Substitutions in a minibinder against a Burkholderiaceae cytochrome c domain protein

The starting design is a helical minibinder of 71 residues, and how it sits on its target is uncertain, since no one placement is predicted reliably. The target is a cytochrome c domain-containing protein from Burkholderiaceae. Nothing here was measured: all structures and effects on binding come from a model.

Target sequence: MKIRLNSFALAGVLLAGTMGAASGAPADATTTASANVPSFDNAQVAHGKSLYSSACAKCHGASLQGMAGPALSGPAFAPTGHSHLTIGGIYKYMSSNMPADRPGQMKDQEYADIMAFLLYSNGYRPKATKLTADMARTSSTPLVAGPGQ

Starting design: DSYFNRLSAAQKRRLLDFMFYLYADRFGELSDDAARLYRALRAARPGNDRFDYSGRYRRVRALRREREARQ

Each trial is made from the best design so far and compared with it. Substitutions are always in the binder.

Trial 1. What is predicted to happen to binding in the R61W variant? Result: It likely stays put. A large aromatic ring replaces a positive side chain in helix 4, but the binder has no clear placement with either. The starting design is kept.

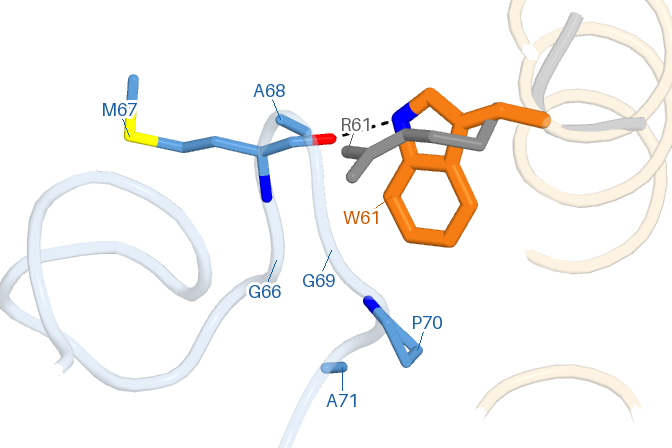
R61W near target residues G66 to A71, with the old binder laid onto the new pose; in close-ups the old side chain is gray, the new one orange and the target's residues blue. The close-ups each come from a single predicted structure, whose polar contacts are dashed; the text goes by what most predictions agree on, which may be fewer bonds.

Trial 2. Good or bad for predicted binding: L22F/D25T? Result: Bad. Helix 2 gains an aromatic ring and trades an acid for a small, branched polar residue. The binder's position remains unsettled, so no contact accounts for the decline, and the pair is dropped.

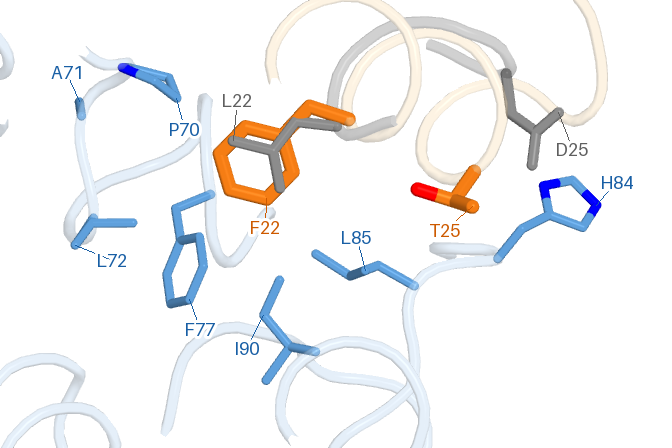
L22F/D25T with target residues P70, L72, F77, H84 and L85.

Trial 3. Is R14L/D17S/R26K expected to weaken the interaction between the binder and the target? Result: Yes, it weakens the modelled interaction. Helix 2 loses two charges and swaps an arginine for lysine. With no dependable docking before or after, the cause cannot be traced, and none of the three is kept.

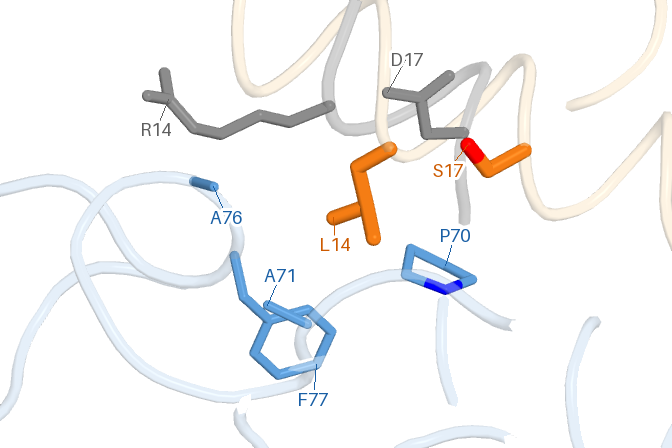
R14L/D17S with target residues P70, A71, A76 and F77, the old binder laid onto the new pose.

Trial 4. What does the model expect of binding in the L22F variant? Result: It likely goes down. This isolates one substitution from trial 2 and shows that it is unfavorable by itself. The ring may be too bulky for this helix 2 site, though there are no reliable contacts to confirm that. Leucine stays.

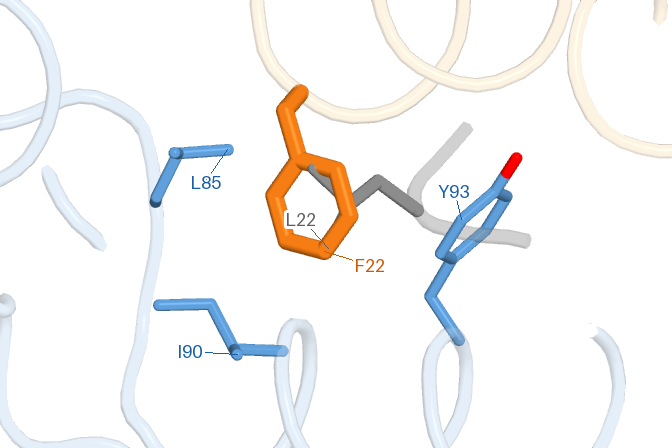
L22F with target residues L85, I90 and Y93, the old binder laid onto the new pose.

Trial 5. Good or bad for computed binding: L22P? Result: Bad. Proline lacks the backbone NH that a helix needs for hydrogen bonding, so it may distort helix 2. The placement is still uncertain, and leucine is again retained.

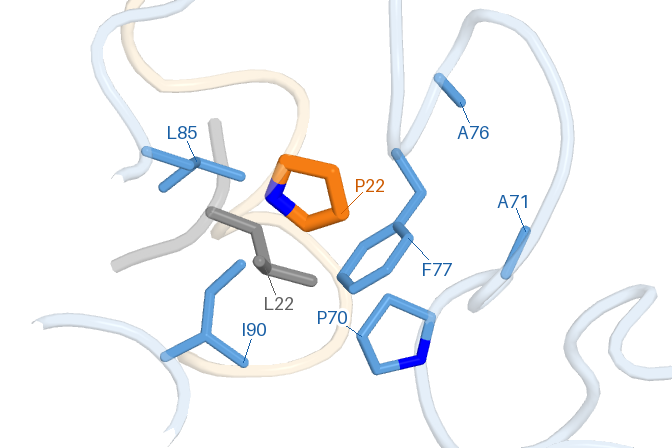
L22P with target residues P70, A76, F77, L85 and I90.

Trial 6. Does Q11T/Y57H weaken the predicted interaction? Result: No, the interaction is essentially unaffected. Smaller polar side chains enter helices 2 and 4, yet the binder still finds no definite site, so this says little about what either position needs. The starting design stands.

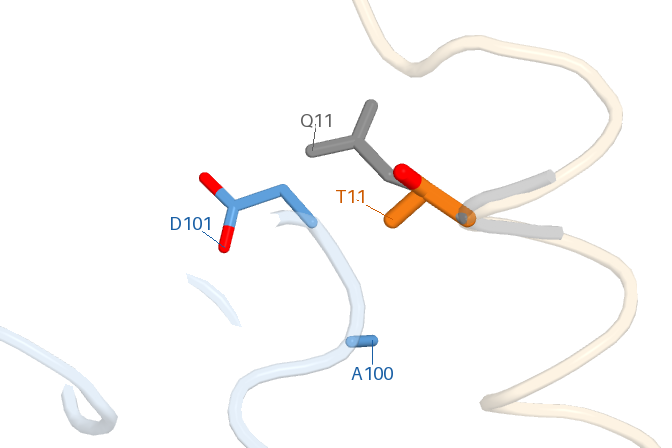
Q11T with target residues A100 and D101.

Trial 7. What happens to modelled binding in the L15Q/R26F/E29H variant? Result: It likely goes down. Helix 2 becomes polar at one position and aromatic at another, and the following loop loses an acid. No trustworthy interface exists to explain the drop, and the set is discarded.

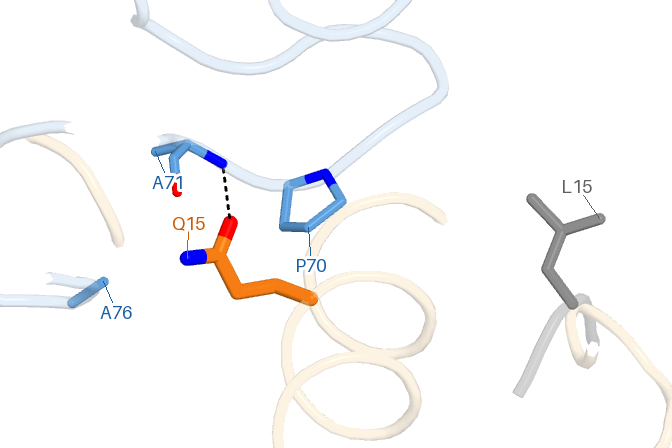
L15Q with target residues P70, A71 and A76, the old binder laid onto the new pose.

Trial 8. Good or bad for predicted binding: L15V/R61Q? Result: Good. The binder now takes up a defined position on the target. V15, in helix 2, grazes the target's loop residues A68 and G69, while Q61, in helix 4, makes no lasting contact. A smaller side chain may let helix 2 settle against that loop, or losing the positive charge may help, but the two effects are not separated. Both substitutions are carried forward.

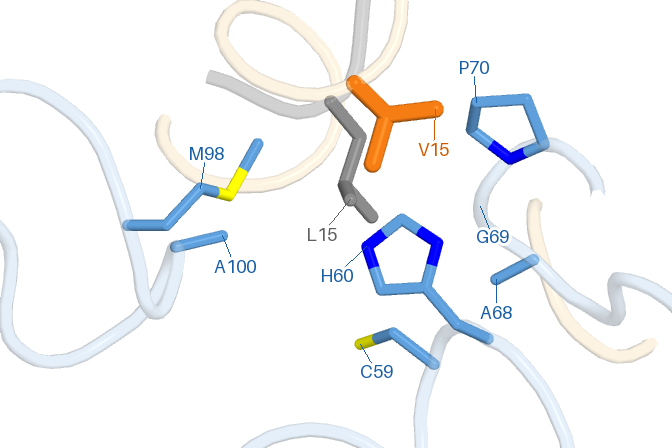
L15V with target residues H60, A68, G69, P70, M98 and A100.

Trial 9. Is Q11T/D25Q/Y53L predicted to weaken the interaction? Result: No, the modelled interaction tightens. In helix 2, D25 donates or accepts a hydrogen bond at the backbone of the target's H84. Its replacement, Q25, rests against target L5 and L85 and forms backbone-to-backbone hydrogen bonds with H84 and L85. T11 meets target A100 and D101 just as Q11 does, and position 53, in helix 4, stays off the target.

Elsewhere, the binder's Y3 gains contact with target K58 and loses M67, and its L7 leaves target A68. The closer pairing at position 25 is a plausible source of the gain, although it is not tested alone. All three substitutions join the best design so far.

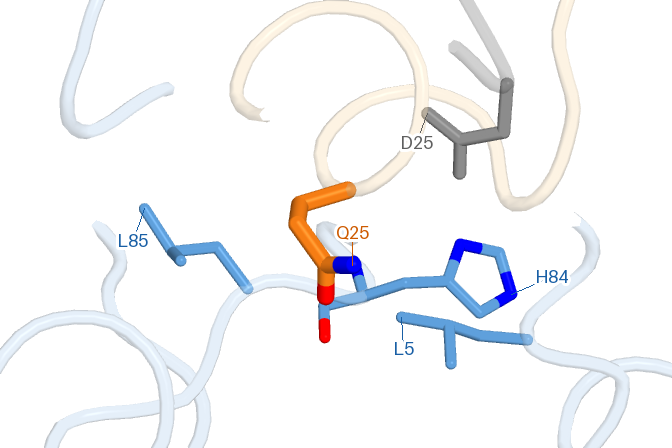
D25Q with target residues L5, H84 and L85, the old binder laid onto the new pose.

Trial 10. What is expected to happen to binding in the E68P variant? Result: It likely goes down. The binder's E68, in helix 4, only brushes target A76, and proline gives up even that. Binder Q25 also loses its backbone hydrogen bond with target L85. Proline may disturb the helix and shift the binder enough to affect a contact some way off. E68 is kept.

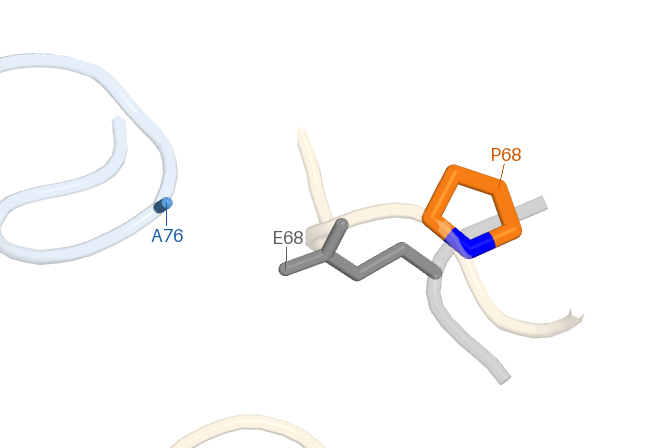
E68P with target residue A76.

Trial 11. Good or bad for modelled binding: F18V/Y38F? Result: Very bad, and the binder loses its defined position. F18, in helix 2, nestles among target H60, P70, L72, I90, Y93 and M98, and its backbone hydrogen-bonds to Y93. Valine is probably too small to fill this largely hydrophobic pocket. Y38, in helix 3, lies against target M1 and I3, and the loss of its hydroxyl may also contribute. Neither substitution is kept.

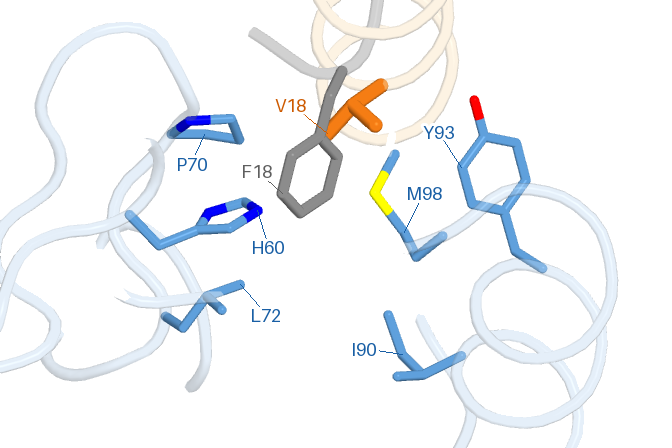
F18V with target residues H60, P70, L72, I90, Y93 and M98.

Trial 12. Does F4L/F18Y/Y21K weaken the computed interaction? Result: Yes, it weakens it greatly, leaving no reliable placement. Three aromatic contacts change at once. F4, in helix 1, leans on target A68, and F18 occupies the pocket. Y21, in helix 2, lies against target L85 and Y93 and hydrogen-bonds to the backbone of G89. Tyrosine at 18 may push a hydroxyl into nonpolar surroundings, and lysine at 21 offers a charge in place of a flat ring. The blame cannot be divided, and the set is dropped.

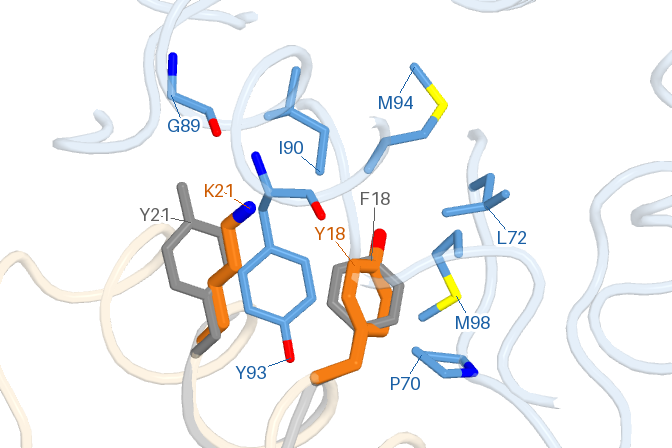
F18Y/Y21K with target residues P70, L72, G89, I90, Y93 and M98, the variant laid onto the earlier design's pose.

Trial 13. What happens to predicted binding in the Q25V/Y57F variant? Result: It likely falls sharply, and the docking becomes uncertain. Y57, in helix 4, touches target A68 and hydrogen-bonds to the backbone of M67 and A68, which a phenylalanine side chain cannot do. Valine branches close to the backbone and might hinder the pairing of position 25 with target H84 and L85. Either change could be responsible, and both are set aside.

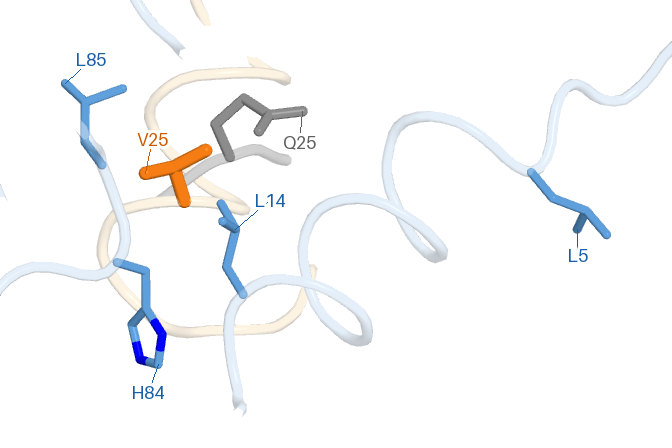
Q25V with target residues L5, L14, H84 and L85.

Trial 14. Good or bad for expected binding: A24S/Q25W/R64Q? Result: Very bad, with no clear binding position left. A24, in helix 2, and R64, in helix 4, make only glancing contact with target I3 and A76, respectively. Q25 is more closely engaged, so tryptophan crowding target H84 and L85 is a reasonable but unproven explanation. The best design so far is unchanged.

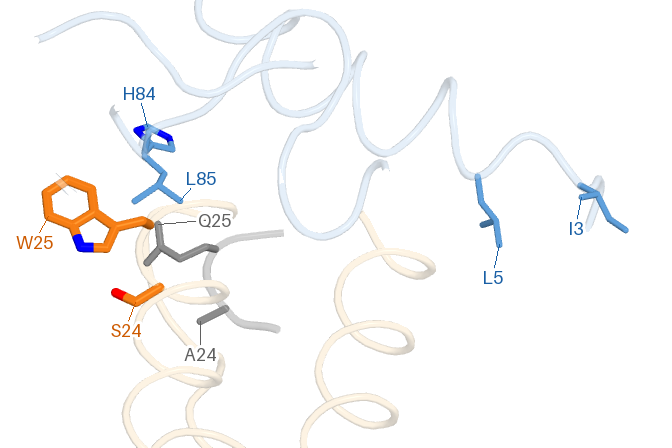
Q25W/A24S with target residues I3, L5, H84 and L85.

Trial 15. Is V15L/Q25E/L41F expected to weaken the interaction? Result: No, the predicted interaction is essentially unaffected. Leucine at 15 presses more fully against target A68, G69 and A100 than valine does. E25 loses target L5 but keeps the contact with L85 and the backbone bonds to H84 and L85. Position 41, in helix 3, stays clear of the target.

Unless opposing effects cancel, valine is not essential at 15 in this background. Likewise, a long, slender side chain seems to matter more at 25 than a neutral one. With no gain, the set is not adopted.

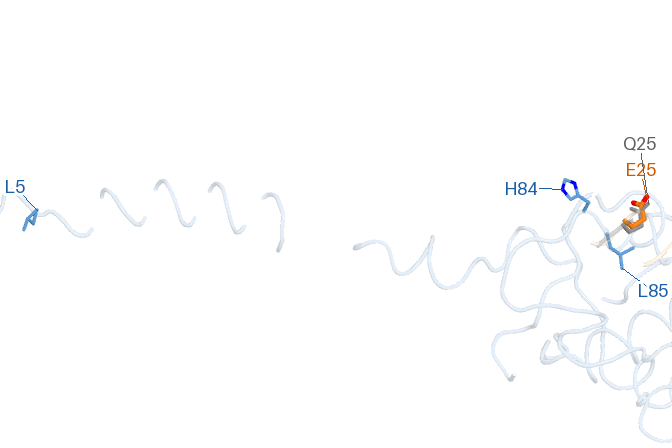
Q25E with target residues L5, H84 and L85.

Trial 16. What does the model expect of binding in the R14W/Y21N/R42V variant? Result: It likely drops steeply, and the binder no longer docks convincingly. R14, in helix 2, hydrogen-bonds to the backbone of target A100 and lies along A100 and P103, a reach that rigid tryptophan may not reproduce. Asparagine at 21 is probably too short to cover target L85 and Y93. R42, in helix 3, merely skims target M1. The helix 2 changes are the likelier causes, and all three are discarded.

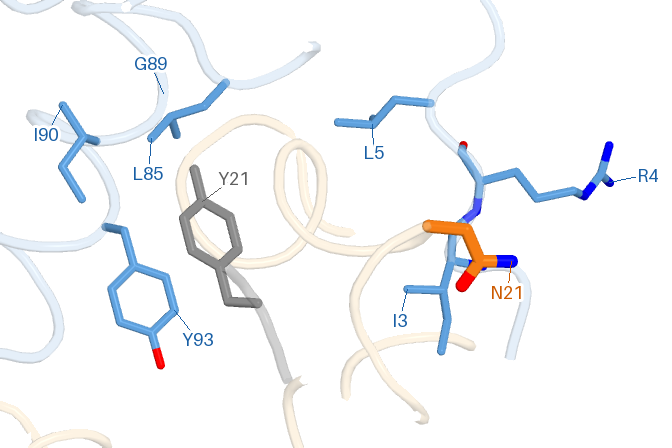
Y21N with target residues L85, G89, I90 and Y93, the variant laid onto the earlier design's pose.

Trial 17. Good or bad for predicted binding: L22R/E29R? Result: Very bad, and the placement becomes unreliable. L22 sits against target P70 and F77, a nonpolar patch that should suit a charged arginine poorly. E29, in the loop, has only faint contact with target I3 and R4, though reversing its charge could repel R4. Together with trials 4 and 5, this suggests that position 22 prefers a medium-sized, helix-friendly hydrophobe. The pair is not kept.

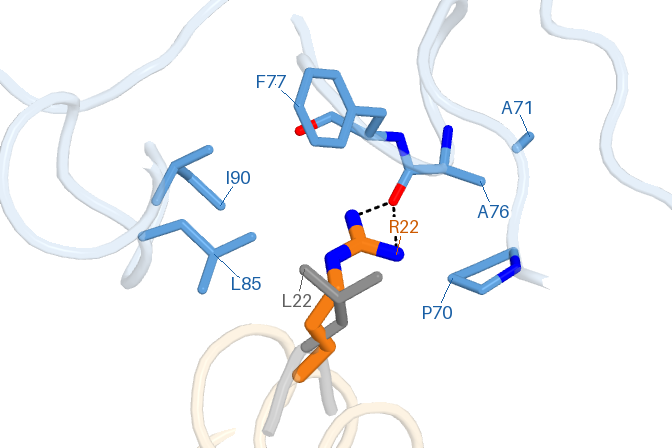
L22R with target residues P70, A76, F77, L85 and I90.

Trial 18. Does Y3A weaken the modelled interaction? Result: No, it is predicted to tighten greatly. Y3, in helix 1, lies against target K58 and A68. Alanine keeps only the A68 contact, and the binder's L7 regains its own contact with A68. Removing the ring may let this end of the binder seat more comfortably on the target loop. As the only change, Y3A earns the credit, and it is carried forward.

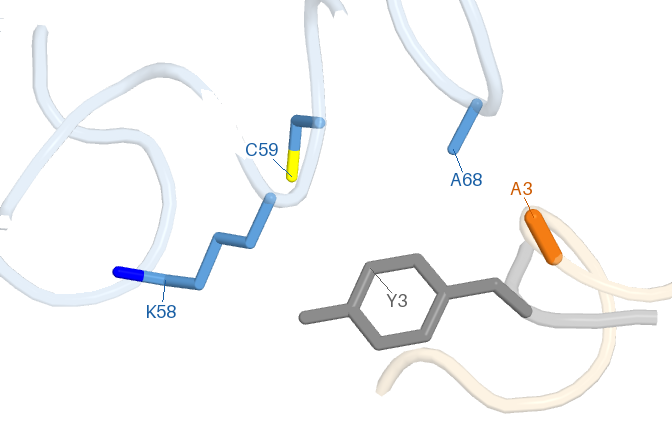
Y3A with target residues K58, C59 and A68.

The best design overall is Y3A/Q11T/L15V/D25Q/Y53L/R61Q. It is predicted to bind far better than the starting design, and its modelled interface is well defined.

Final design: DSAFNRLSAATKRRVLDFMFYLYAQRFGELSDDAARLYRALRAARPGNDRFDLSGRYRRVQALRREREARQ

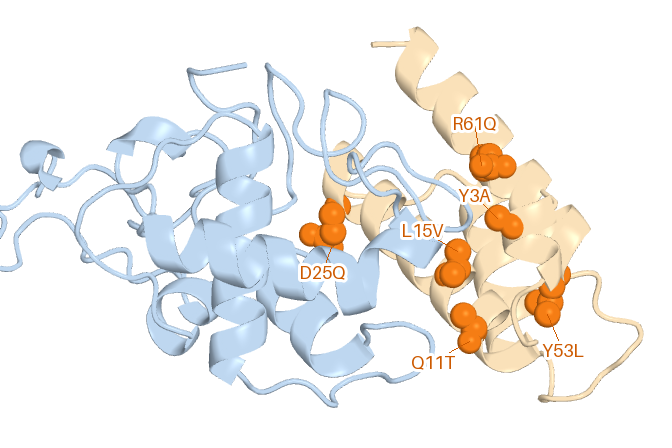
The whole final complex, with the target pale blue, the binder pale orange and the side chains that differ from the start shown as orange spheres.

What does this target want from a binder? The predictions favor an interface carried by helix 2, with a hydrophobic center. Binder F18 fills the pocket around target P70, I90, Y93 and M98, Y21 covers L85 and Y93 while bonding to the G89 backbone, and M19 and L22 meet P70, with L22 also reaching F77.

Around that center, they favor polar groups that can reach the target's backbone: binder R14 to A100, R26 to H82, Y57 to M67 and A68, and R64 to A76. Binder D17 adds a hydrogen bond to target Y93. Position 25 pairs its own backbone with target H84 and L85, and accommodates glutamine or glutamate. Beside target A68, the model prefers a small residue at binder position 3, accompanied by F4 and L7, and tolerates valine or leucine at 15.

The clearest things to avoid, each seen as a single substitution, are tyrosine at 3, phenylalanine or proline at 22, and proline at 68. The predictions also argue against replacing R14, F18, Y21 or Y57, placing valine or tryptophan at 25, or putting arginine at 22, though that evidence comes from combined substitutions and is less certain.